Interviewer: The target is an RNase H type-1 domain-containing protein from Paenibacillus, or possibly one domain of it. Its site combines helices, a short strand and neighbouring loops.

The target sequence: MTTFKVYTDASSRYKAIVEDVGSERQLRKVYPSSIGAVIKDGEQVVGAISERIGFSDSNYAEFLAMYTACRYLIDHNISKVDFYADCLNLVMMVNQQIISGIPELRKLSYAILDCLNQIENYTITWIPRNSNKEAHHMAAQAFKVS

The starting minibinder, 73 residues long: MSKIREAALELVEFLIKFIKNAKGFSPKIKKFLIESLKQFKVFMKNTKAPITEEDVQEFFDDDLDFYYFYERN

This is the structural model for those sequences.
């Protein structure tokens, strides 16, 4: 019985047109963004996600990458997973139950946790961006698809 | 173990102690900061690759970024 490794990341086009969202006290900039994931069995890539998601802030995009990866795993009956992400807010949400007060991110957080309850065994570990290059490549590649 | 790794580990351990005893942090922020520092500590202890100054700068300048949420819900 194998434990898969799943790396998730998101990418944004900061040189594109920027939109501000939220109230004056809680304004966040959003950018054209994408998500990526790499699913590995040992060293072998056995699955990947690469998808543009429209305008997003970086935390929402990271969370959406995680959610999308979880849906992929459930749909493919993968039930033993070590997750790796370079977003501390995501890792803390999962491991420490630190839930955002922002409505969209809160809703996505509970959707992620609901998916994780369907996965037999999982862990999630933070890694820095330089250790997550494959997932970043998959996210960035979504912008190159015509 | 590199000089940067040793210095960064000492800094992280000091900051964890400092934050545990600090006043003025909400419990939620304190938990986020402490657990994030523990994640960096684990990474630095387990990685075979050298720890660079850029890795340390990334963590403190970019990654340790408590996402401010609406407190009005």
């Amino acid at each position: 019985m194998t434990t898969f490794k799943v790396y998730t990341d998101a990418s944004s086009r900061y040189k594109a047109i920027v939109e501000d969202v939220g109230s004056e006290r809680q304004l966040r900039k959003v950018y054209p963004s994408s998500i990526g994931a790499v699913i590995k069995d040992g060293e072998q890539v056995v699955g990947a996600i690469s998808e543009r998601i429209g305008f997003s802030d970086s935390n929402y995009a990271e969370f959406l990458a995680m959610y999308t990866a979880c849906r992929y795993l459930i749909d493919h009956n993968i039930s033993k997973v070590d997750f790796y992400a370079d977003c501390l807010n995501l890792v803390m949400m999962v491991n420490q139950q630190i839930i955002s007060g922002i409505p969209e991110l809160r809703k996505l957080s509970y959707a992620i946790l609901d998916c994780l309850n369907q996965i037999e065994n999982y862990t999630i570990t933070w890694i820095p961006r330089n250790s997550n290059k494959e997932a970043h490549h998959m996210a960035a590649q979504a912008f190159k698809v015509s | 173990m590199s000089k940067i790794r040793e210095a960064a580990l000492e800094l992280v351990e000091f900051l964890i102690k400092f934050i545990k005893n600090a006043k003025g942090f909400s419990p939620k922020i304190k938990k986020f900061l402490i657990e994030s520092l523990k994640q960096f500590k684990v990474f630095m202890k387990n990685t075979k690759a050298p720890i660079t100054e850029e890795d340390v700068q990334e963590f403190f300048d970019d990654d340790l970024d408590f996402y401010y949420f609406y407190e009005r819900n």

How do they meet?

Designer: The binder's second and third helices cover the target's hydrophobic Leu88, Met92, Ile98 and Trp126, with acidic side chains facing target Arg129. All structures and binding outcomes here, however plausible, are computed rather than measured. Each mutant alters the binder, starting from the best design so far, and only improvements carry forward.

Interviewer: Is glutamate in place of Asp62, with glutamine in place of Asn73, an improvement?

Designer: No, it's predicted to be a large step backward. Glu62 keeps the salt bridge to target Arg129, while Gln73 finds no steady partner. The binder shifts, and its Tyr67 leaves target Arg28 and Ile102. Neither mutation can be blamed alone.

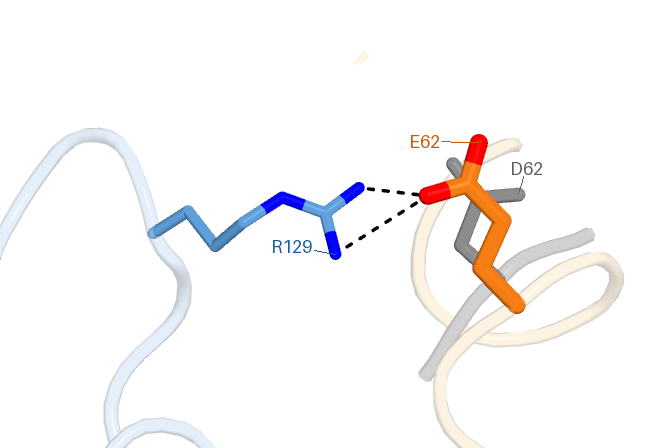
Glutamate in place of Asp62 near target Arg129, with the old side chain gray, the new one orange and the target blue. Here and below, any dashes link polar atoms that lie close in one sampled model; the discussion ignores those that don't recur across predictions.

Interviewer: Does alanine in place of Phe32, with arginine in place of Lys45, outperform the start?

Designer: No, it's predicted to underperform badly, with no reliable placement on the target. Phe32 rests against target Leu88, Asn89, Met92 and Ile98, whereas Lys45 has no steady contact. Alanine probably leaves that patch uncovered, though the pairing prevents certainty.

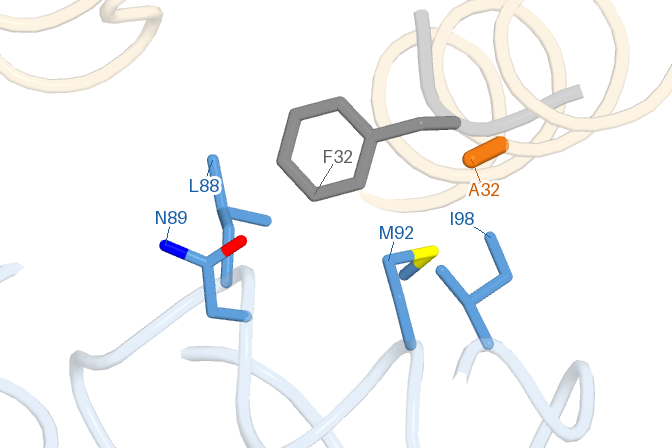
Alanine in place of Phe32, with target Leu88, Asn89, Met92 and Ile98.

Interviewer: Glutamate in place of Gln39 and tryptophan in place of Phe69: improvement or regression?

Designer: A large predicted regression, leaving the pose uncertain. Gln39 lies against target Val91 and Met92 and hydrogen-bonds to the backbone of target Trp126, a setting that may suit a neutral amide better than a charge. Phe69 has no steady contact to lose.

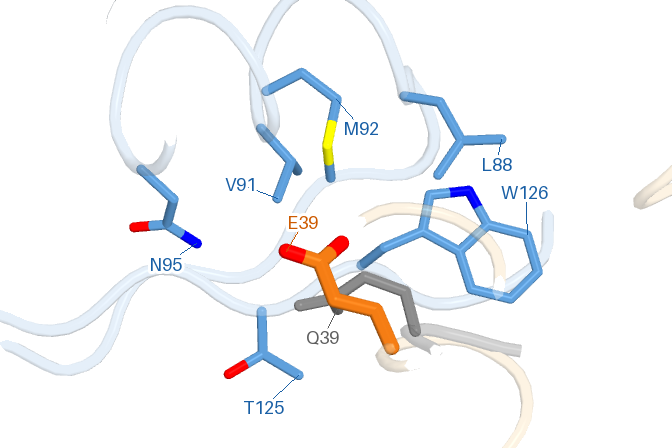
Glutamate in place of Gln39, with target Val91, Met92 and Trp126.

Interviewer: Is the mutant with aspartate in place of Glu58 and glutamate in place of Asp62 worth synthesizing for tighter binding?

Designer: Probably not; predicted binding looks unchanged. The shorter Asp58 loses its salt bridge and backbone hydrogen bond to target Arg129. Glu62 still pairs with that arginine, and binder Asp55 gains a hydrogen bond to target Asn130, perhaps compensating.

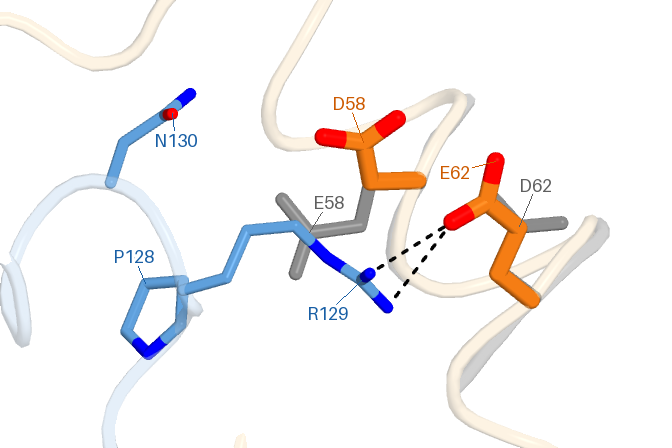
Aspartate in place of Glu58 and glutamate in place of Asp62, with target Pro128, Arg129 and Asn130.

Interviewer: Does proline in place of Phe40, with glutamate in place of Asp55, improve things?

Designer: No, predicted binding falls sharply, and no dependable pose emerges. Phe40 leans on target Trp126, while Asp55 only grazes target Asn130. Proline removes the aromatic ring and may also distort the second helix.

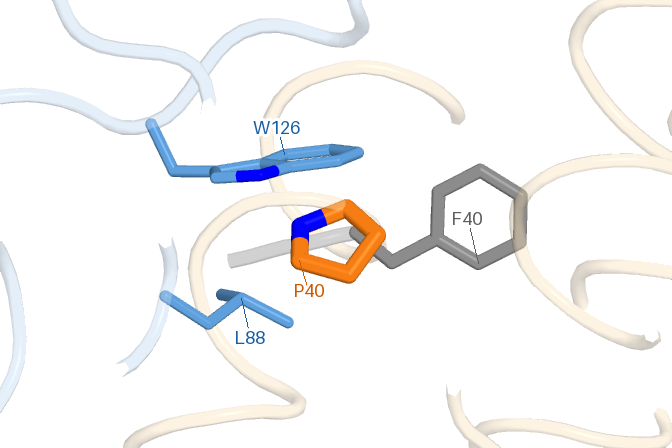
Proline in place of Phe40, with target Leu88 and Trp126.

Interviewer: Does arginine in place of Lys28, with phenylalanine in place of Gln39, outperform the best design so far?

Designer: No, it's predicted to fall far short. Binder Arg28 keeps the hydrogen bond to target Ile99's backbone but loses the packing against target Ile98. Phe39 meets hydrophobic neighbours, yet cannot hydrogen-bond to target Trp126's backbone, which may contribute.

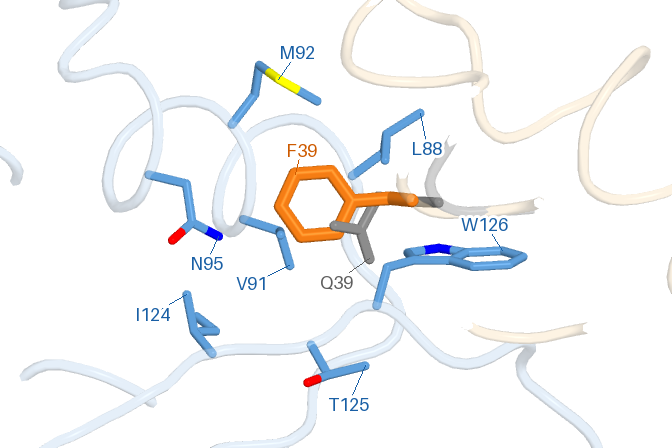
Phenylalanine in place of Gln39, with target Val91, Met92, Asn95 and Trp126.

Interviewer: Is methionine in place of Glu35, with phenylalanine in place of Gln39, an improvement or a regression?

Designer: A predicted regression. Met35 still lies against target Met92 and Gln96, but position 39 again lacks its backbone hydrogen bond, and binder Phe32 leaves target Ile98. Extra hydrophobic surface apparently doesn't repay those losses.

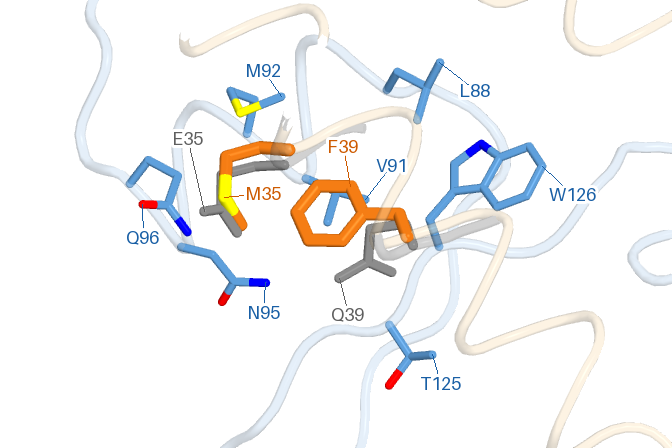
Methionine in place of Glu35 and phenylalanine in place of Gln39, with target Met92, Gln96 and Trp126.

Interviewer: Is a mutant with asparagine in place of Glu35 and valine in place of Tyr68 worth making?

Designer: No, it's expected to bind far worse, and its pose is unresolved. Asparagine may be too short to reach target Met92 and Gln96. Tyr68 only brushes target Ile102, but both replacements are relatively poor helix formers, which could matter.

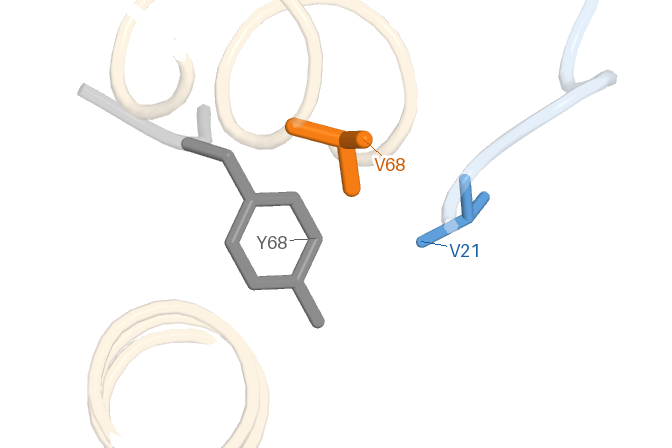
Valine in place of Tyr68, with target Val21.

Interviewer: Is methionine in place of Phe69, with asparagine in place of Tyr70, an improvement?

Designer: No, it's predicted to be on par. Tyr70's hydrogen bond to target Gln26 disappears, while Met69 reaches target Ile98 and binder Tyr68 picks up target Asp57, Asn59 and Ile102. Gains and losses seem to cancel.

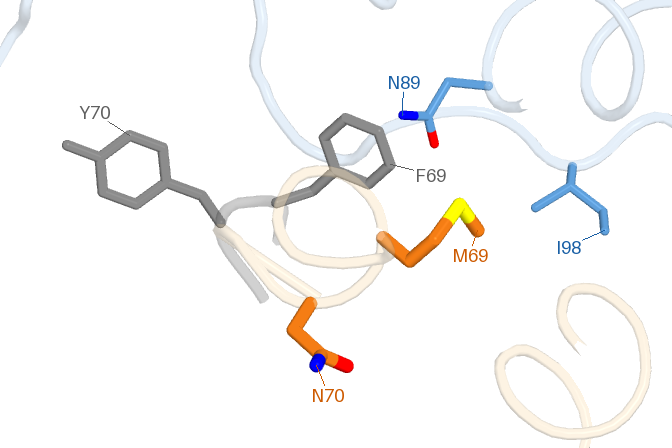
Methionine in place of Phe69 and asparagine in place of Tyr70, with target Asn89 and Ile98.

Interviewer: Does glutamine in place of Glu35, with methionine in place of Phe40, beat the start?

Designer: No, it underperforms heavily in the prediction, without a trustworthy pose. Glutamine keeps the length that reaches target Met92 and Gln96 but drops the charge. Methionine offers target Trp126 a flexible chain instead of a flat ring. Either could be responsible.

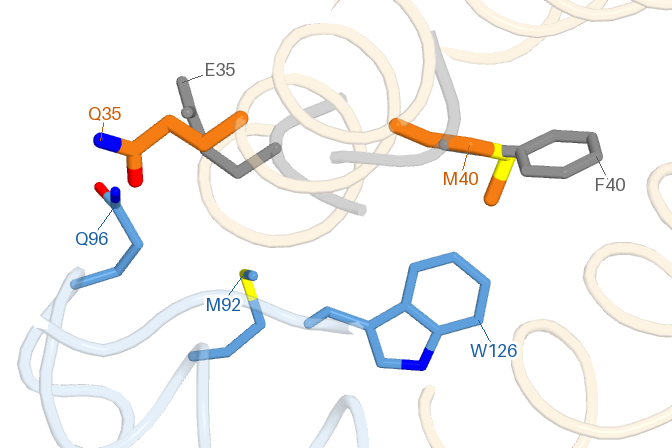
Glutamine in place of Glu35 and methionine in place of Phe40, with target Met92, Gln96 and Trp126.

Interviewer: Histidine in place of Phe32 and phenylalanine in place of Asp62: improvement or regression?

Designer: A severe predicted regression, with no clear binding arrangement. Histidine brings polarity to the patch around target Leu88 and Met92, and phenylalanine cannot form a salt bridge with target Arg129. Both are plausible mismatches.

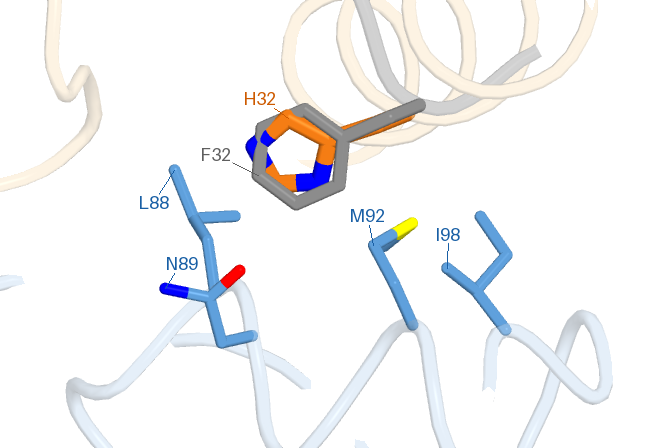
Histidine in place of Phe32, with target Leu88, Asn89, Met92 and Ile98.

Interviewer: Would tryptophan in place of Phe59, with tyrosine in place of Phe69, merit synthesis?

Designer: No, it's expected to bind much worse, and its placement is doubtful. Phe59 fits against target Leu88 and Trp126, where tryptophan may be too bulky. Phe69 has no steady partner, so the contacts don't reveal tyrosine's part.

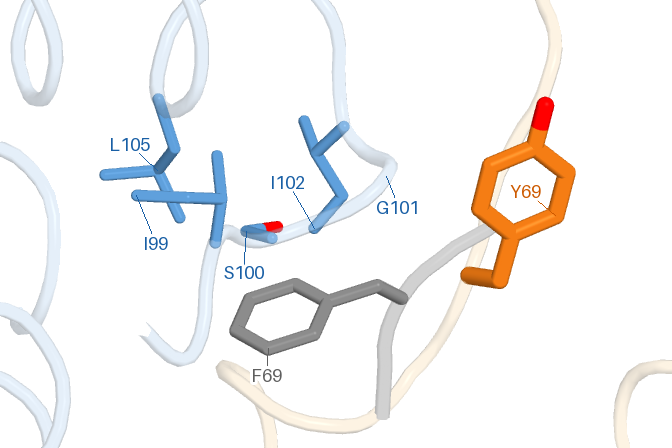
Tyrosine in place of Phe69, with target Ser100, Ile102 and Leu105.

Interviewer: Does leucine in place of Phe32, with serine in place of Glu35, improve binding?

Designer: No, the prediction is a big step backward, with no settled pose. Both original residues touch target Met92. Leucine is hydrophobic but smaller than phenylalanine, and serine is very short, so together they probably cover too little of that helix.

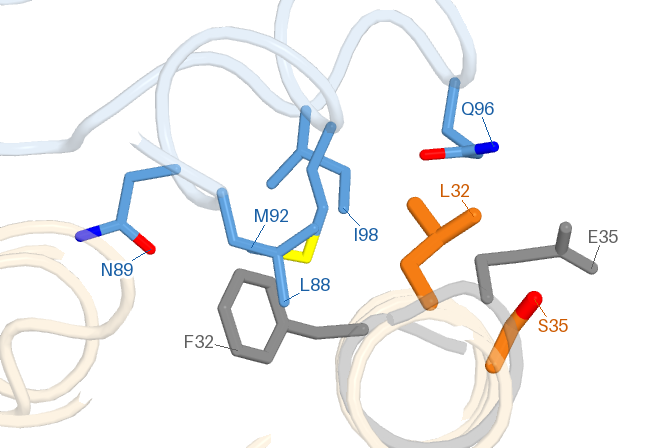
Leucine in place of Phe32 and serine in place of Glu35, with target Leu88, Met92, Gln96 and Ile98.

Interviewer: Does methionine in place of Phe59, with leucine in place of Phe66, outperform the best design so far?

Designer: No, its modelled binding is far poorer and its pose unreliable. Phe66 has no steady target contact here, though it could support the fold. Target Leu88 and Trp126 may prefer Phe59's particular shape over hydrophobicity alone.

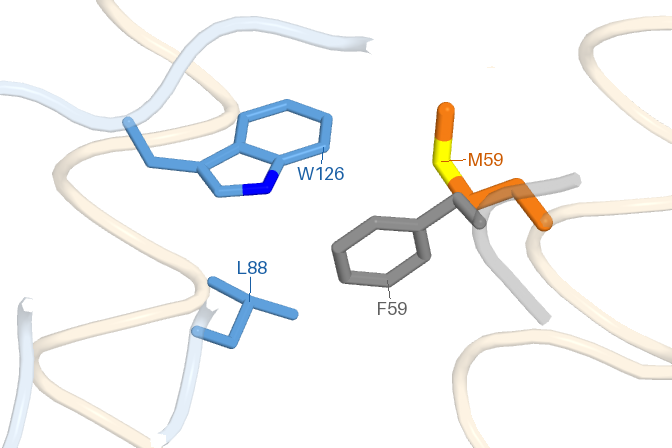
Methionine in place of Phe59, with target Leu88 and Trp126.

Interviewer: Is leucine in place of Asp63, with glutamine in place of Asn73, an improvement or a regression?

Designer: A large predicted improvement, and both mutations carry forward. Leu63 gives up a salt bridge to target Arg129 but stays against target Leu88, plausibly a better neighbour for leucine than for an acid. The pose shifts, and Gln73 hydrogen-bonds to the target's Ser100 and Gly101 backbone. The same glutamine finds no steady partner alongside Glu62, so its value seems to depend on context.

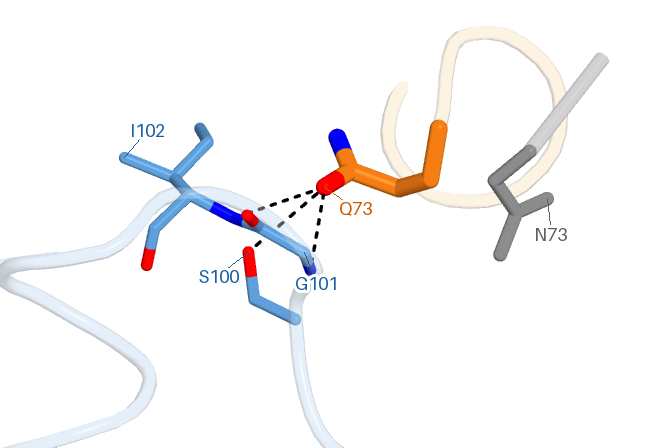
Glutamine in place of Asn73, with target Ser100, Gly101 and Ile102.

Interviewer: Is a mutant with tryptophan in place of Phe69 and asparagine in place of Gln73 worth synthesizing?

Designer: No, it's predicted to bind worse. Phe69 now sits against target Asn89, Ser100, Ile102 and Leu105, and tryptophan loses the first of these. Asn73 touches target Ile102 but lacks glutamine's hydrogen bonds, perhaps through shorter reach.

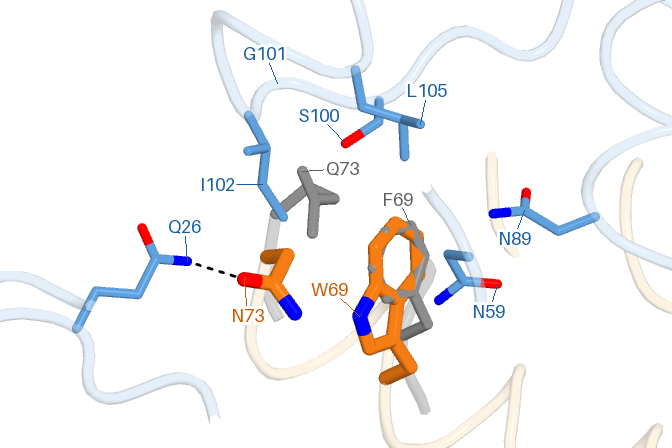
Tryptophan in place of Phe69 and asparagine in place of Gln73, with target Asn89, Ser100, Gly101 and Ile102.

Interviewer: Is lysine in place of Val42, with tyrosine in place of Phe43, an improvement?

Designer: Yes, a predicted improvement, and both are kept. Tyr43 preserves the ring's packing against target Trp126, Ile127 and Pro128 and adds a hydrogen bond to target Ser131. Position 42 only skims target Thr125 either way. The hydroxyl is a plausible explanation, but no mutant isolates it.

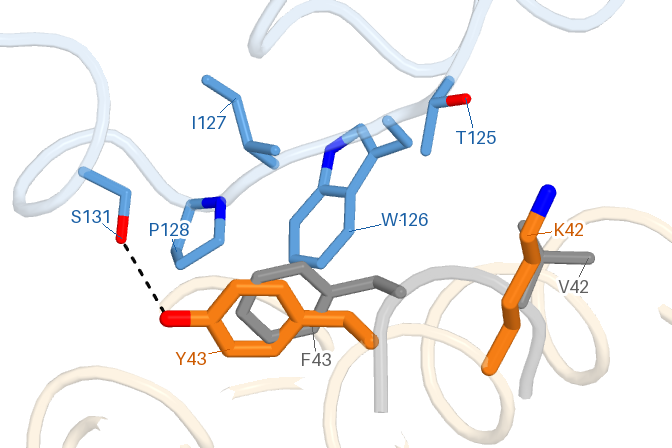
Lysine in place of Val42 and tyrosine in place of Phe43, with target Thr125, Trp126, Pro128 and Ser131.

Interviewer: Does glutamate in place of Asp62, with tryptophan in place of Phe69, outperform that design?

Designer: No, it's predicted to underperform by a wide margin. Glu62 abandons the salt bridge with target Arg129 for hydrogen bonds to the target's Trp126 and Leu88 backbone. Trp69 hardly reaches target Ser100 and Ile102, and binder Phe66 loses its hold on target Asn59 and Leu88. The larger side chains seem to disturb the surrounding fit.

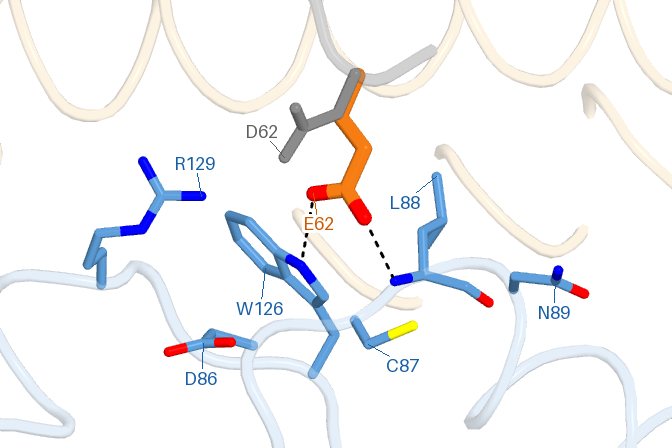
Glutamate in place of Asp62, with target Leu88, Trp126 and Arg129.

Interviewer: And aspartate in place of Glu58 with glutamate in place of Asp62, on this background: improvement or regression?

Designer: A predicted regression, although the same pair is neutral in the starting design. Asp58 keeps a salt bridge to target Arg129 but loses the backbone hydrogen bond. This time Glu62 turns from that arginine toward target Leu88, which may explain the difference.

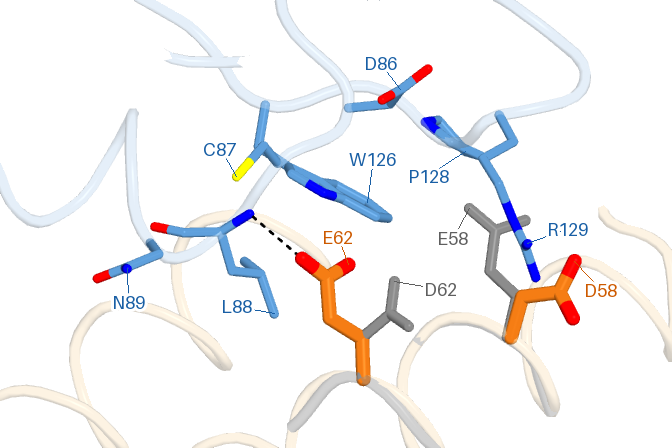
Aspartate in place of Glu58 and glutamate in place of Asp62, with target Leu88, Pro128 and Arg129.

Interviewer: Which design comes out best overall?

Designer: The one carrying Lys42, Tyr43, Leu63 and Gln73. It's predicted to bind far better than the start, with a confidently modelled interface.

Its sequence: MSKIREAALELVEFLIKFIKNAKGFSPKIKKFLIESLKQFKKYMKNTKAPITEEDVQEFFDDLLDFYYFYERQ

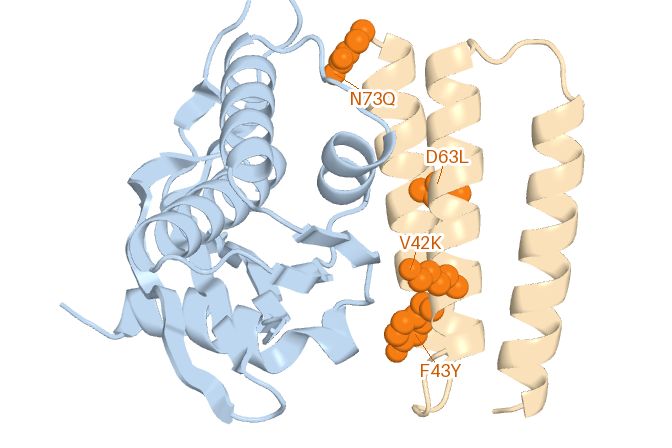
The whole final complex, with the target pale blue, the binder pale orange and the side chains that differ from the start as orange spheres.

Interviewer: So what does this target want from a binder?

Designer: The predictions favor an aromatic centre, with binder Phe32, Phe40 and Phe59 covering the target's Leu88, Met92 and Trp126. Around it they favor polar groups of suitable reach: Gln39 for target Trp126's backbone, Tyr43 for target Ser131, and Glu58 with Asp62 for target Arg129. Glu35 lies along target Met92 and Gln96.

They also favor Leu63 together with Gln73, which hydrogen-bonds to the target's Ser100 loop, though Leu63 itself has no steady target contact in the final model. There, binder Phe66, Phe69 and Tyr70 extend the packing across target Asn89, Ile98 and Ile102.

They disfavor resizing the central rings, putting proline in the second helix, replacing Glu35 or Gln39, lengthening Asp62 in the final design, and placing tryptophan at position 69. Since every mutant carries paired mutations, each preference for a single position remains an inference.